# Side-chain replacements in an antibody Fv against Herpetosiphon glutaredoxin

A loop lysine, with a tyrosine as its next neighbour, is the most distinctive residue of this site on glutaredoxin from Herpetosiphon. The binder is an antibody Fv with a heavy and a light chain.

Target sequence: MDWQLYMRPGCHLCDEAEQWLEALAHEFQAQLVCINILDDITVYERYKYKIPVLQIAAQSWYYPFNETTIRNALNSIPNPNQGV

Starting design: VH: QVQLQQSDAELVKPGASVKISCKASGYTFTDFNMHWVKQKPEQGLEWIGYIEPESGDTKYNEKFKGKATLTADKSSSTAYMQLNSLTSEDSAVYFCKMGAYGYWGQGTTLTVSS VL: DIVMTQSQKFMSTSLGNRVSVTCKASQNVLDYVAWFQQKPGQSPKTLIYSASTRASGVPDRFTGSGSGTDFTLTINNVQSEDLAEYFCQQDTKGTVTFGGGTKLEIK

Backbone model:
């Protein structure tokens, strides 16, 4: 299951989040996919003030969030399938 | 394709009110704020404000508070701007715009004449 | 309020030349700057967002540069269809202000 991180170059908070998310995704046997919001003007407009934004399946976390928050959310899922 | 269709040009008397419409198509109306911009000949562009169509929440340029009232009708995908207490300084072309960077409507010319 | 100043109201050039339109912000706007092109009798069209990112379908002869307070739109190899007015815009904190515009004439 791919984890999606909305980010852009030059976003220091995005860089920090990417580093620990890469490790956490590996631990949960997932792949982190970074989405550069500059690549699409509508994505940019939606997220430019909000990045970093993490999306896993149907759930999104807007900054601030941290490894503990995400780990707790993932461990509280009774079935590791993330739904549709 | 994205299209913003504005209502026709208006000729009105000082002191009246006018309501300009902007019908959106080609995208999900509630995904973007609807911005309004004033353009007078030789004076450039002035941002009036925006409305969040989902919530109805608005943000205004201080200069236009009390002058402009922004509303939206989700069921018809139409945004509206009402201008009150019109004077000749309100004569301009008014644009709606999808978000800060998106598509612009064709413009509505308002002429306030005694 | 953040003031966006385009010091050149008019510019004139010849086909094939390179021109630069400048925009100065009264305070740091990071890279939340966009450029619009308005051809005579038409609605504005987005050229550049995030200071230097071209919108889809915009020729690569249009380039944006700058950050902080000083921004430039550069048009290389000017074409006849570039006859237009060019506006900068900032939206750093959700409110929007425009530059006064620069009219480009082509001899």
């Amino acid at each position: 299951m791919d984890w999606q991180l909305y980010m852009r170059p030059g976003c220091h908070l995005c860089d920090e989040a990417e580093q620990w998310l890469e490790a956490l995704a590996h631990e949960f046997q997932a792949q982190l996919v970074c989405i550069n919001i500059l690549d699409d003007i509508t994505v940019y407009e939606r997220y430019k003030y909000k990045i970093p934004v993490l999306q896993i399946a149907a759930q999104s976390w807007y900054y601030p969030f941290n490894e503990t928050t995400i780990r707790n959310a993932l461990n509280s899922i009774p079935n590791p399938n993330q739904g549709v | 394709q994205v299209q913003l269709q504005q209502s026709d040009a208006e000729l009105v008397k000082p002191g009246a009110s006018v309501k300009i419409s902007c019908k959106a198509s080609g995208y999900t109306f509630t995904d973007f704020n609807m911005h309004w911009v004033k353009q007078k000949p030789e004076q450039g562009l002035e941002w009036i404000g925006y409305i969040e169509p989902e919530s109805g929440d608005t943000k205004y340029n201080e200069k236009f508070k009390g002058k402009a009232t922004l509303t939206a009708d989700k069921s018809s995908s139409t945004a509206y701007m009402q201008l009150n207490s019109l004077t000749s300084e309100d004569s301009a072309v008014y644009f709606c715009k999808m978000g800060a960077y998106g598509y612009w409507g064709q413009g509505t010319t308002l002429t306030v004449s005694s | 309020d953040i003031v966006m100043t385009q010091s050149q109201k008019f510019m004139s050039t010849s086909l094939g030349n390179r021109v630069s339109v400048t925009c100065k912000a009264s305070q740091n706007v990071l890279d939340y700057v966009a450029w619009f092109q308005q051809k005579p009798g038409q609605s504005p069209k987005t050229l550049i967002y995030s200071a230097s990112t071209r919108a889809s379908g915009v020729p690569d002869r249009f380039t944006g540069s700058g950050s902080g307070t000083d921004f430039t739109l550069t048009i290389n190899n000017v074409q006849s269809e570039d006859l237009a007015e060019y506006f900068c815009q900032q939206d750093t904190k959700g409110t929007v202000t425009f530059g006064g515009g620069t009219k480009l004439e082509i001899k």

Numbering runs sequentially along each chain and follows no antibody convention. Target Lys48, Tyr49 and Arg8 lie in loops, while Leu38, Ile41, Thr42, Tyr44, Glu45 and Arg46 form the helical part of the site. At the start, the heavy chain reaches target Ile41, Thr42, Tyr44, Glu45 and Lys48, and the light chain covers the loop residues along with target Leu38, Ile41 and Tyr44.

Each mutant is made from the running best and compared with it. All structures and outcomes here are model predictions, untested by experiment.

## 1. Light Y32L

Light Y32L, in CDR-L1, is predicted to be deleterious. Light Tyr32 hydrogen-bonds to the backbone of target Lys48 and lies against both that lysine and target Tyr49. Leucine, shorter and without a hydroxyl, keeps only the contact with Tyr49, and the backbone of light Gly94 also loses its hydrogen bond to that target residue. The reduced hold on the loop probably explains the decline. The starting design remains the running best.

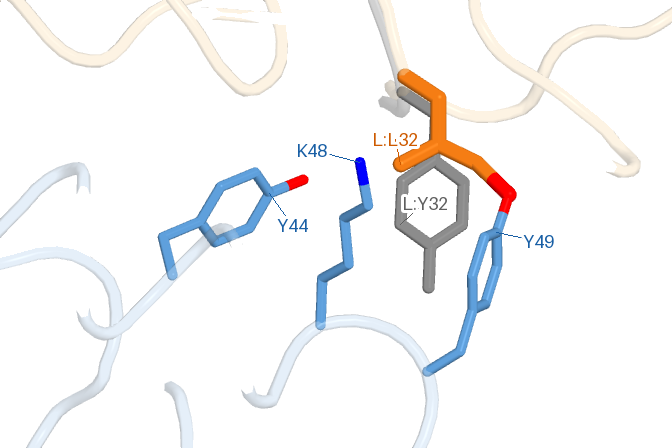
Light Y32L beside target Tyr44, Lys48 and Tyr49, with the old side chain in gray, the new one in orange and target residues in blue. Dashes in these pictures mark polar contacts in a single prediction; a bond that most other predictions lack is treated as absent in the text.

## 2. Light Y49F and T92N

The mutant combining light Y49F in the framework with light T92N in CDR-L3 is a better predicted binder. Light Tyr49 hydrogen-bonds to the backbone of target Leu38 and Ile41 while resting on Ile41 and Tyr44. Phenylalanine gives up those bonds, keeps the packing and extends it to target Leu38. Light position 92 only grazes target Tyr49, whether threonine or asparagine.

A plain aromatic ring may suit this largely nonpolar patch, but neither replacement is tested alone, so the gain belongs to the pair. Both are carried forward.

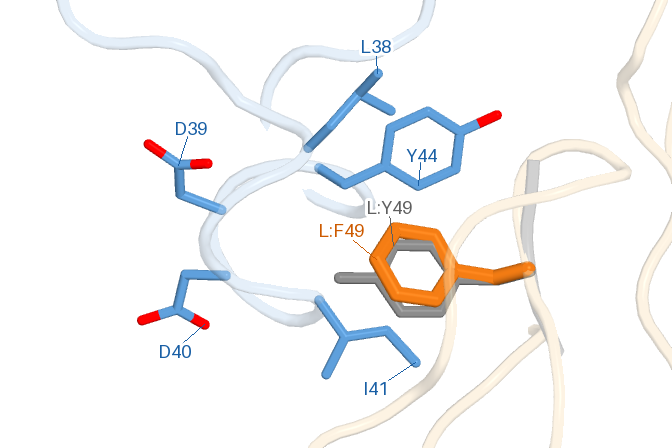
Light Y49F with target Leu38, Asp39, Asp40, Ile41 and Tyr44.

## 3. Light Y32R

With light Y32R, the Fv is predicted to bind far worse. The mutant cannot be placed reliably on the target, so the arginine's contacts are unknown. Plausibly, it sacrifices the tyrosine's fit against target Lys48 and Tyr49 while bringing a positive charge toward the lysine. The running best keeps light Tyr32.

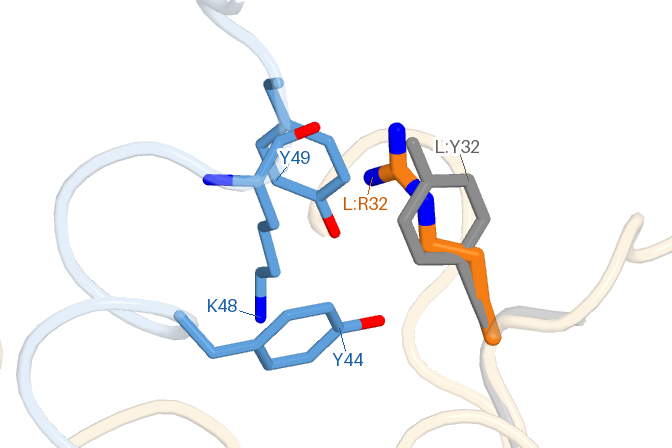
Light Y32R laid onto the earlier design's pose, with target Tyr44, Lys48 and Tyr49.

## 4. Light S50G

Light S50G, in CDR-L2, is predicted to be neutral. In the running best, light Ser50 hydrogen-bonds to target Arg8 and touches target Tyr44. Glycine loses the bond and scarcely reaches the tyrosine, which suggests that the serine's contacts contribute little overall. The replacement is not kept.

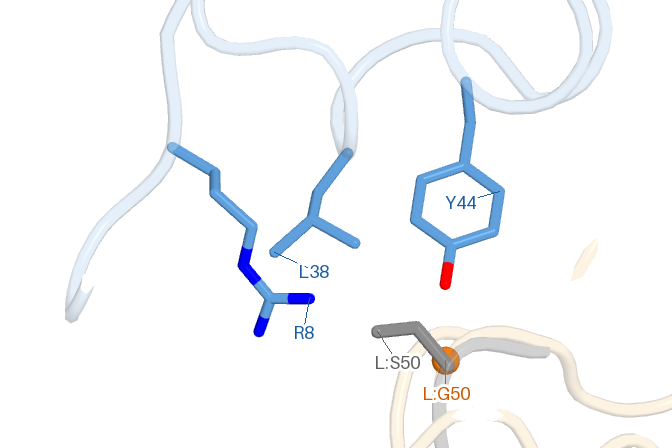
Light S50G with target Arg8, Leu38 and Tyr44.

## 5. Light Y32G

The light Y32G mutant is expected to be a weaker binder. Glycine makes no lasting contact with the target, so the bond to the target Lys48 backbone and the ring's packing both disappear. Elsewhere, light Thr46 now meets target Ile41, and light Lys93 lies against target Tyr49 and hydrogen-bonds to it through its own backbone. These gains apparently cannot make up for the tyrosine, and the running best is unchanged.

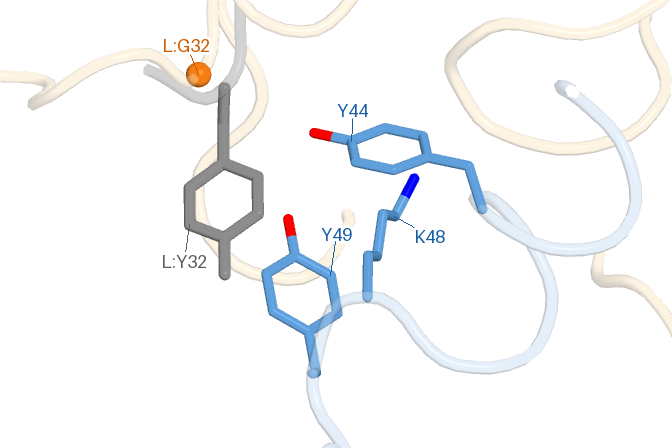
Light Y32G with target Tyr44, Lys48 and Tyr49.

## 6. Light T53Y

Light T53Y, in CDR-L2, leaves predicted binding about the same. Threonine only brushes target Leu38, whereas the larger tyrosine settles against it. There seems to be room for a ring here, but little reward for filling it. Light Thr53 stays.

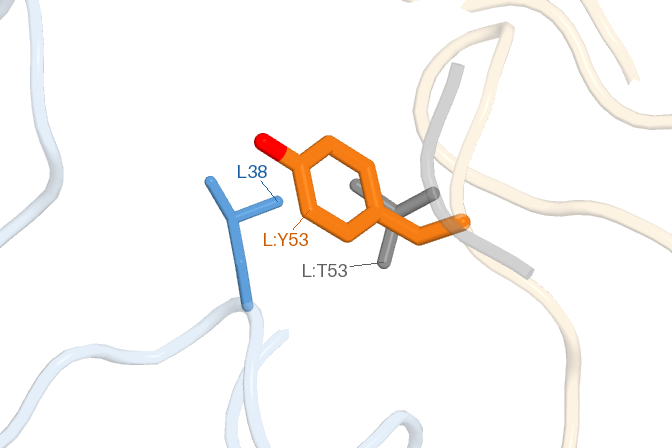
Light T53Y next to target Leu38.

## 7. Light D91Y

Light D91Y, in CDR-L3, is predicted to be strongly deleterious. Light Asp91 forms a salt bridge with target Lys48 and hydrogen-bonds to target Tyr49 through its backbone and side chain. No dependable bound structure emerges for the mutant. A likely cause is that tyrosine removes the charge paired with the lysine and puts a bulky ring in its place. The aspartate is retained.

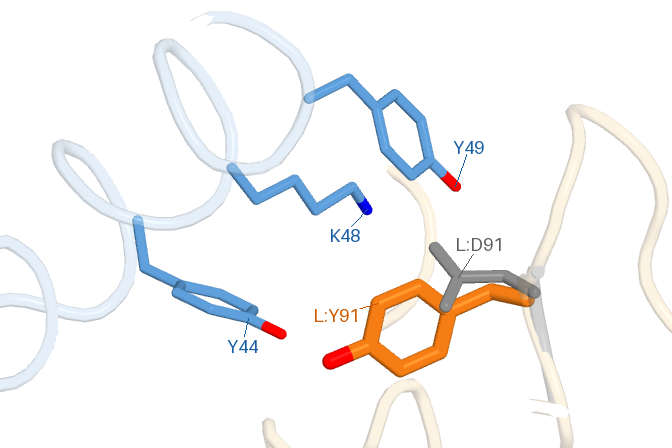
Light D91Y laid onto the earlier design's pose, with target Tyr44, Lys48 and Tyr49.

## 8. Heavy A100L and light S50N

Together, heavy A100L in CDR-H3 and light S50N give a much poorer predicted binder. Heavy Leu100 keeps the alanine's backbone hydrogen bond to target Glu45 and adds packing against it. Light Asn50 keeps the serine's contacts, adds a hydrogen bond to target Tyr44 and reaches target Leu38.

However, light Tyr32 loses its bond to the target Lys48 backbone. The larger side chains may shift the Fv against the loop, although the blame cannot be assigned to either alone. Neither is carried forward.

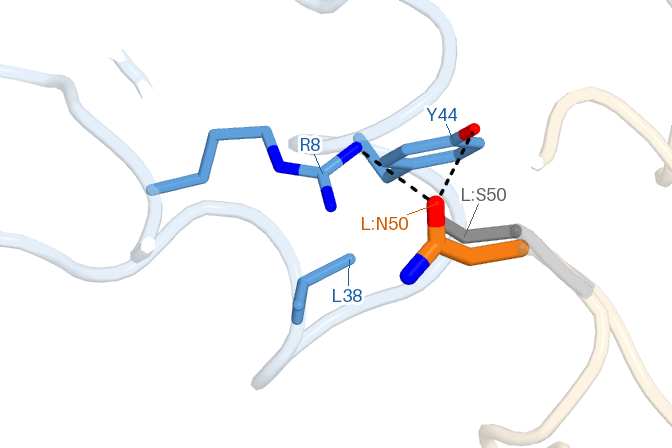
Light S50N with target Arg8, Leu38 and Tyr44.

## 9. Heavy G99N and light Y32W

Heavy G99N in CDR-H3, paired with light Y32W, is expected to yield a far weaker binder. Heavy Asn99 presses against target Glu45, which glycine hardly reaches. Light Trp32 stays on target Tyr49 but loses the tyrosine's packing and hydrogen bond at target Lys48, and heavy Tyr101 also loses its bond to that lysine.

New contacts form between heavy Phe32 and target Arg46, and between light Lys93 and target Tyr49. The losses around the lysine probably outweigh them, though the effects of the replacements cannot be separated. The running best stands.

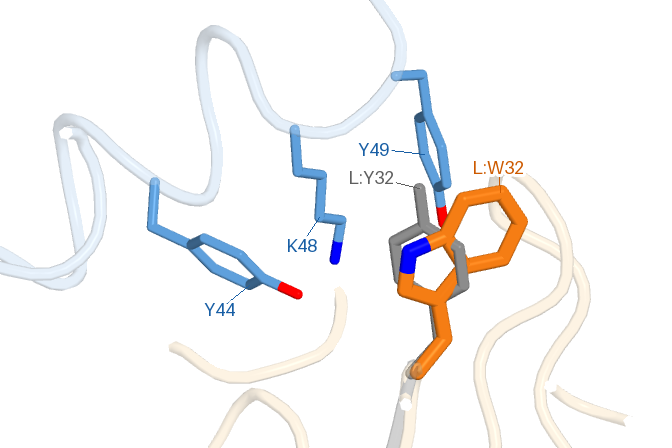
Light Y32W with target Tyr44, Lys48 and Tyr49.

## 10. Light S50F and T53I

The mutant carrying light S50F and T53I is predicted to bind much worse. Its position on the target is too uncertain to assign contacts. Since light position 53 tolerates tyrosine, one possibility is that phenylalanine at light position 50 crowds target Arg8 and Tyr44, but the isoleucine cannot be cleared. Both replacements are dropped.

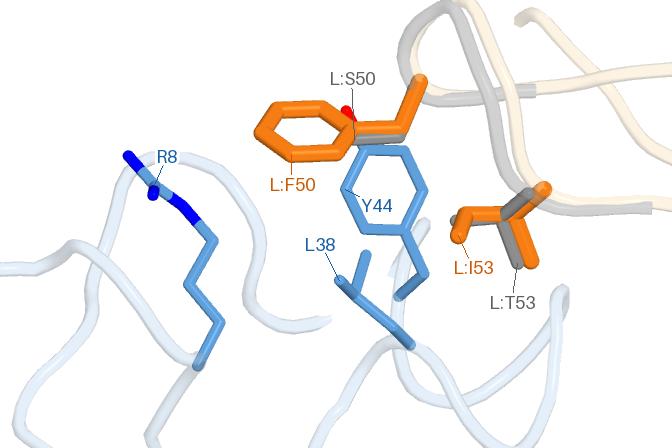
Light S50F and T53I with target Arg8, Leu38 and Tyr44.

## 11. Light F49D

Light F49D causes a large fall in predicted binding. Light Phe49 covers target Leu38, Ile41 and Tyr44, whereas the mutant has no trustworthy bound arrangement. A short, charged side chain would presumably be costly to bury against this nonpolar surface and would leave much of it uncovered. The running best keeps phenylalanine.

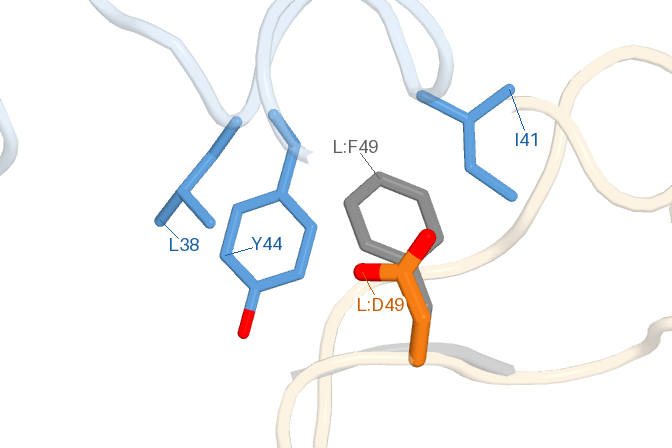
Light F49D laid onto the earlier design's pose, with target Leu38, Ile41 and Tyr44.

## 12. Light F49L

Light F49L is predicted to be strongly deleterious, and this complex also cannot be modelled with confidence. Leucine is nonpolar, so hydrophobicity alone seems insufficient. Target Leu38, Ile41 and Tyr44 may require the reach and flat face of an aromatic ring. Light Phe49 stays.

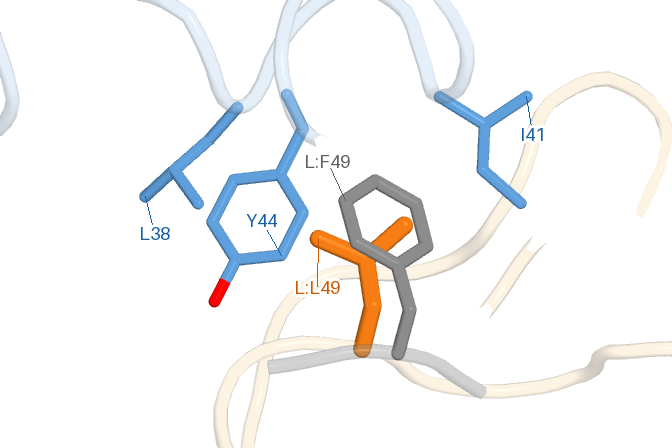
Light F49L with target Leu38, Ile41 and Tyr44.

## 13. Heavy Y101S

Heavy Y101S, in CDR-H3, is predicted to be beneficial. The tyrosine lies across target Ile41, Tyr44, Glu45 and Lys48, hydrogen-bonding to the lysine and, through its own backbone, to the glutamate. Serine keeps only the backbone bond and adds a side-chain hydrogen bond to target Glu45.

Heavy Tyr103 and light Thr46 now rest on target Ile41, and heavy Phe32 reaches target Arg46. The small hydroxyl side chain may suit the carboxylate while letting its neighbours close in. This mutant becomes the running best.

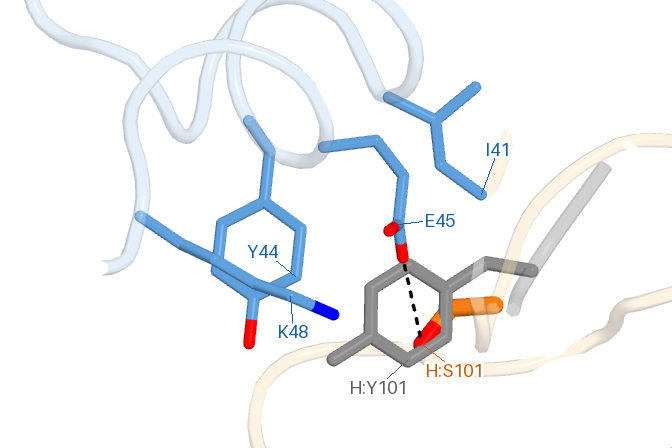
Heavy Y101S with target Ile41, Tyr44, Glu45 and Lys48.

## 14. Heavy F32N

With heavy F32N, in CDR-H1, the Fv is expected to be a stronger binder. Phenylalanine leans on target Thr42, Glu45 and Arg46. Asparagine stays against Glu45 and Arg46 and hydrogen-bonds to the target backbone at Thr42 and Arg46, although light Thr46 loses touch with target Ile41. The amide probably suits this polar stretch because it satisfies backbone groups that a phenyl ring cannot. The replacement joins the running best.

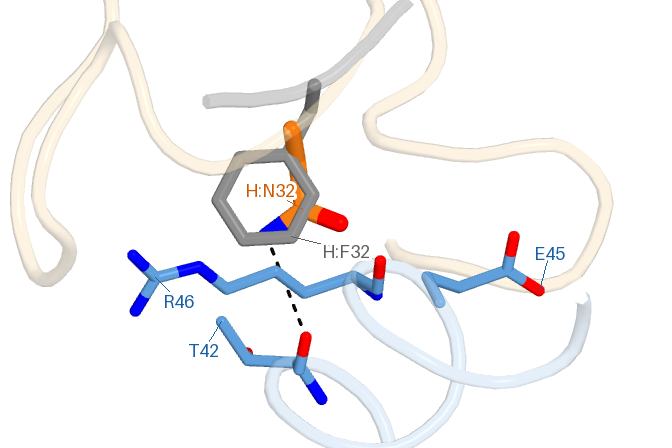
Heavy F32N with target Thr42, Glu45 and Arg46.

## 15. Light G94Y

Light G94Y, in CDR-L3, is predicted to be neutral. The glycine's backbone hydrogen bond to target Tyr49 gives way to packing against the same residue. The exchange appears roughly even, and light Gly94 is retained.

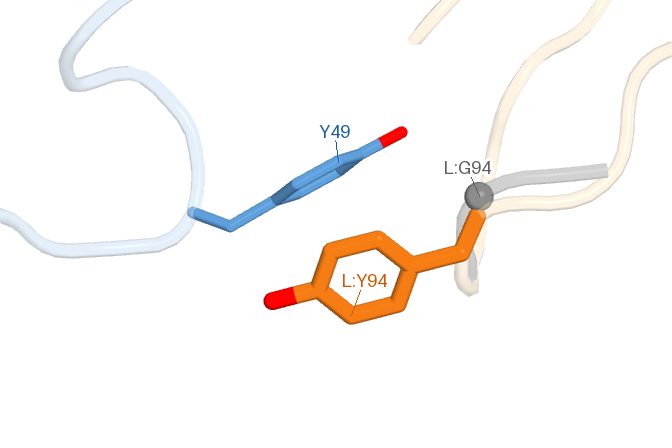
Light G94Y next to target Tyr49.

## The final design and what the target favors

The overall best is mutant 14, which carries light Y49F and T92N with heavy Y101S and F32N. It is predicted to bind far better than the starting design, and its interface is modelled with confidence.

Final design: VH: QVQLQQSDAELVKPGASVKISCKASGYTFTDNNMHWVKQKPEQGLEWIGYIEPESGDTKYNEKFKGKATLTADKSSSTAYMQLNSLTSEDSAVYFCKMGASGYWGQGTTLTVSS VL: DIVMTQSQKFMSTSLGNRVSVTCKASQNVLDYVAWFQQKPGQSPKTLIFSASTRASGVPDRFTGSGSGTDFTLTINNVQSEDLAEYFCQQDNKGTVTFGGGTKLEIK

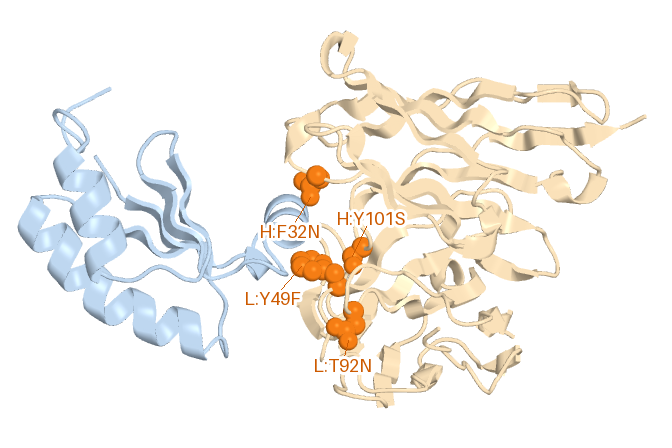
The whole final complex, with the target in pale blue, the binder in pale orange and the side chains that differ from the start as orange spheres.

At target Lys48 and Tyr49, the predictions favor an aspartate at light position 91 for its salt bridge and hydrogen bonds, even though it sits near the like-charged target Glu45. They also favor a tyrosine at light position 32, which combines ring packing with a bond to the target backbone. Over target Leu38, Ile41 and Tyr44, they favor an aromatic ring at light position 49, with phenylalanine preferred to tyrosine when accompanied by light T92N.

Along target Thr42, Glu45 and Arg46, the predictions favor compact hydrogen-bonding side chains over large rings: asparagine at heavy position 32 and serine at heavy position 101. The modelled interface also has salt bridges from heavy Asp31 to target Arg46 and from light Asp31 to target Arg8, though no mutant probes them.

Glycine at light position 50 and tyrosine at light position 53 or 94 make little predicted difference. The predictions argue against giving up light Tyr32, light Asp91 or the ring at light position 49. Less certainly, because the evidence comes from paired replacements, they also discourage larger side chains at light position 50 and heavy positions 99 and 100, even where these add contacts.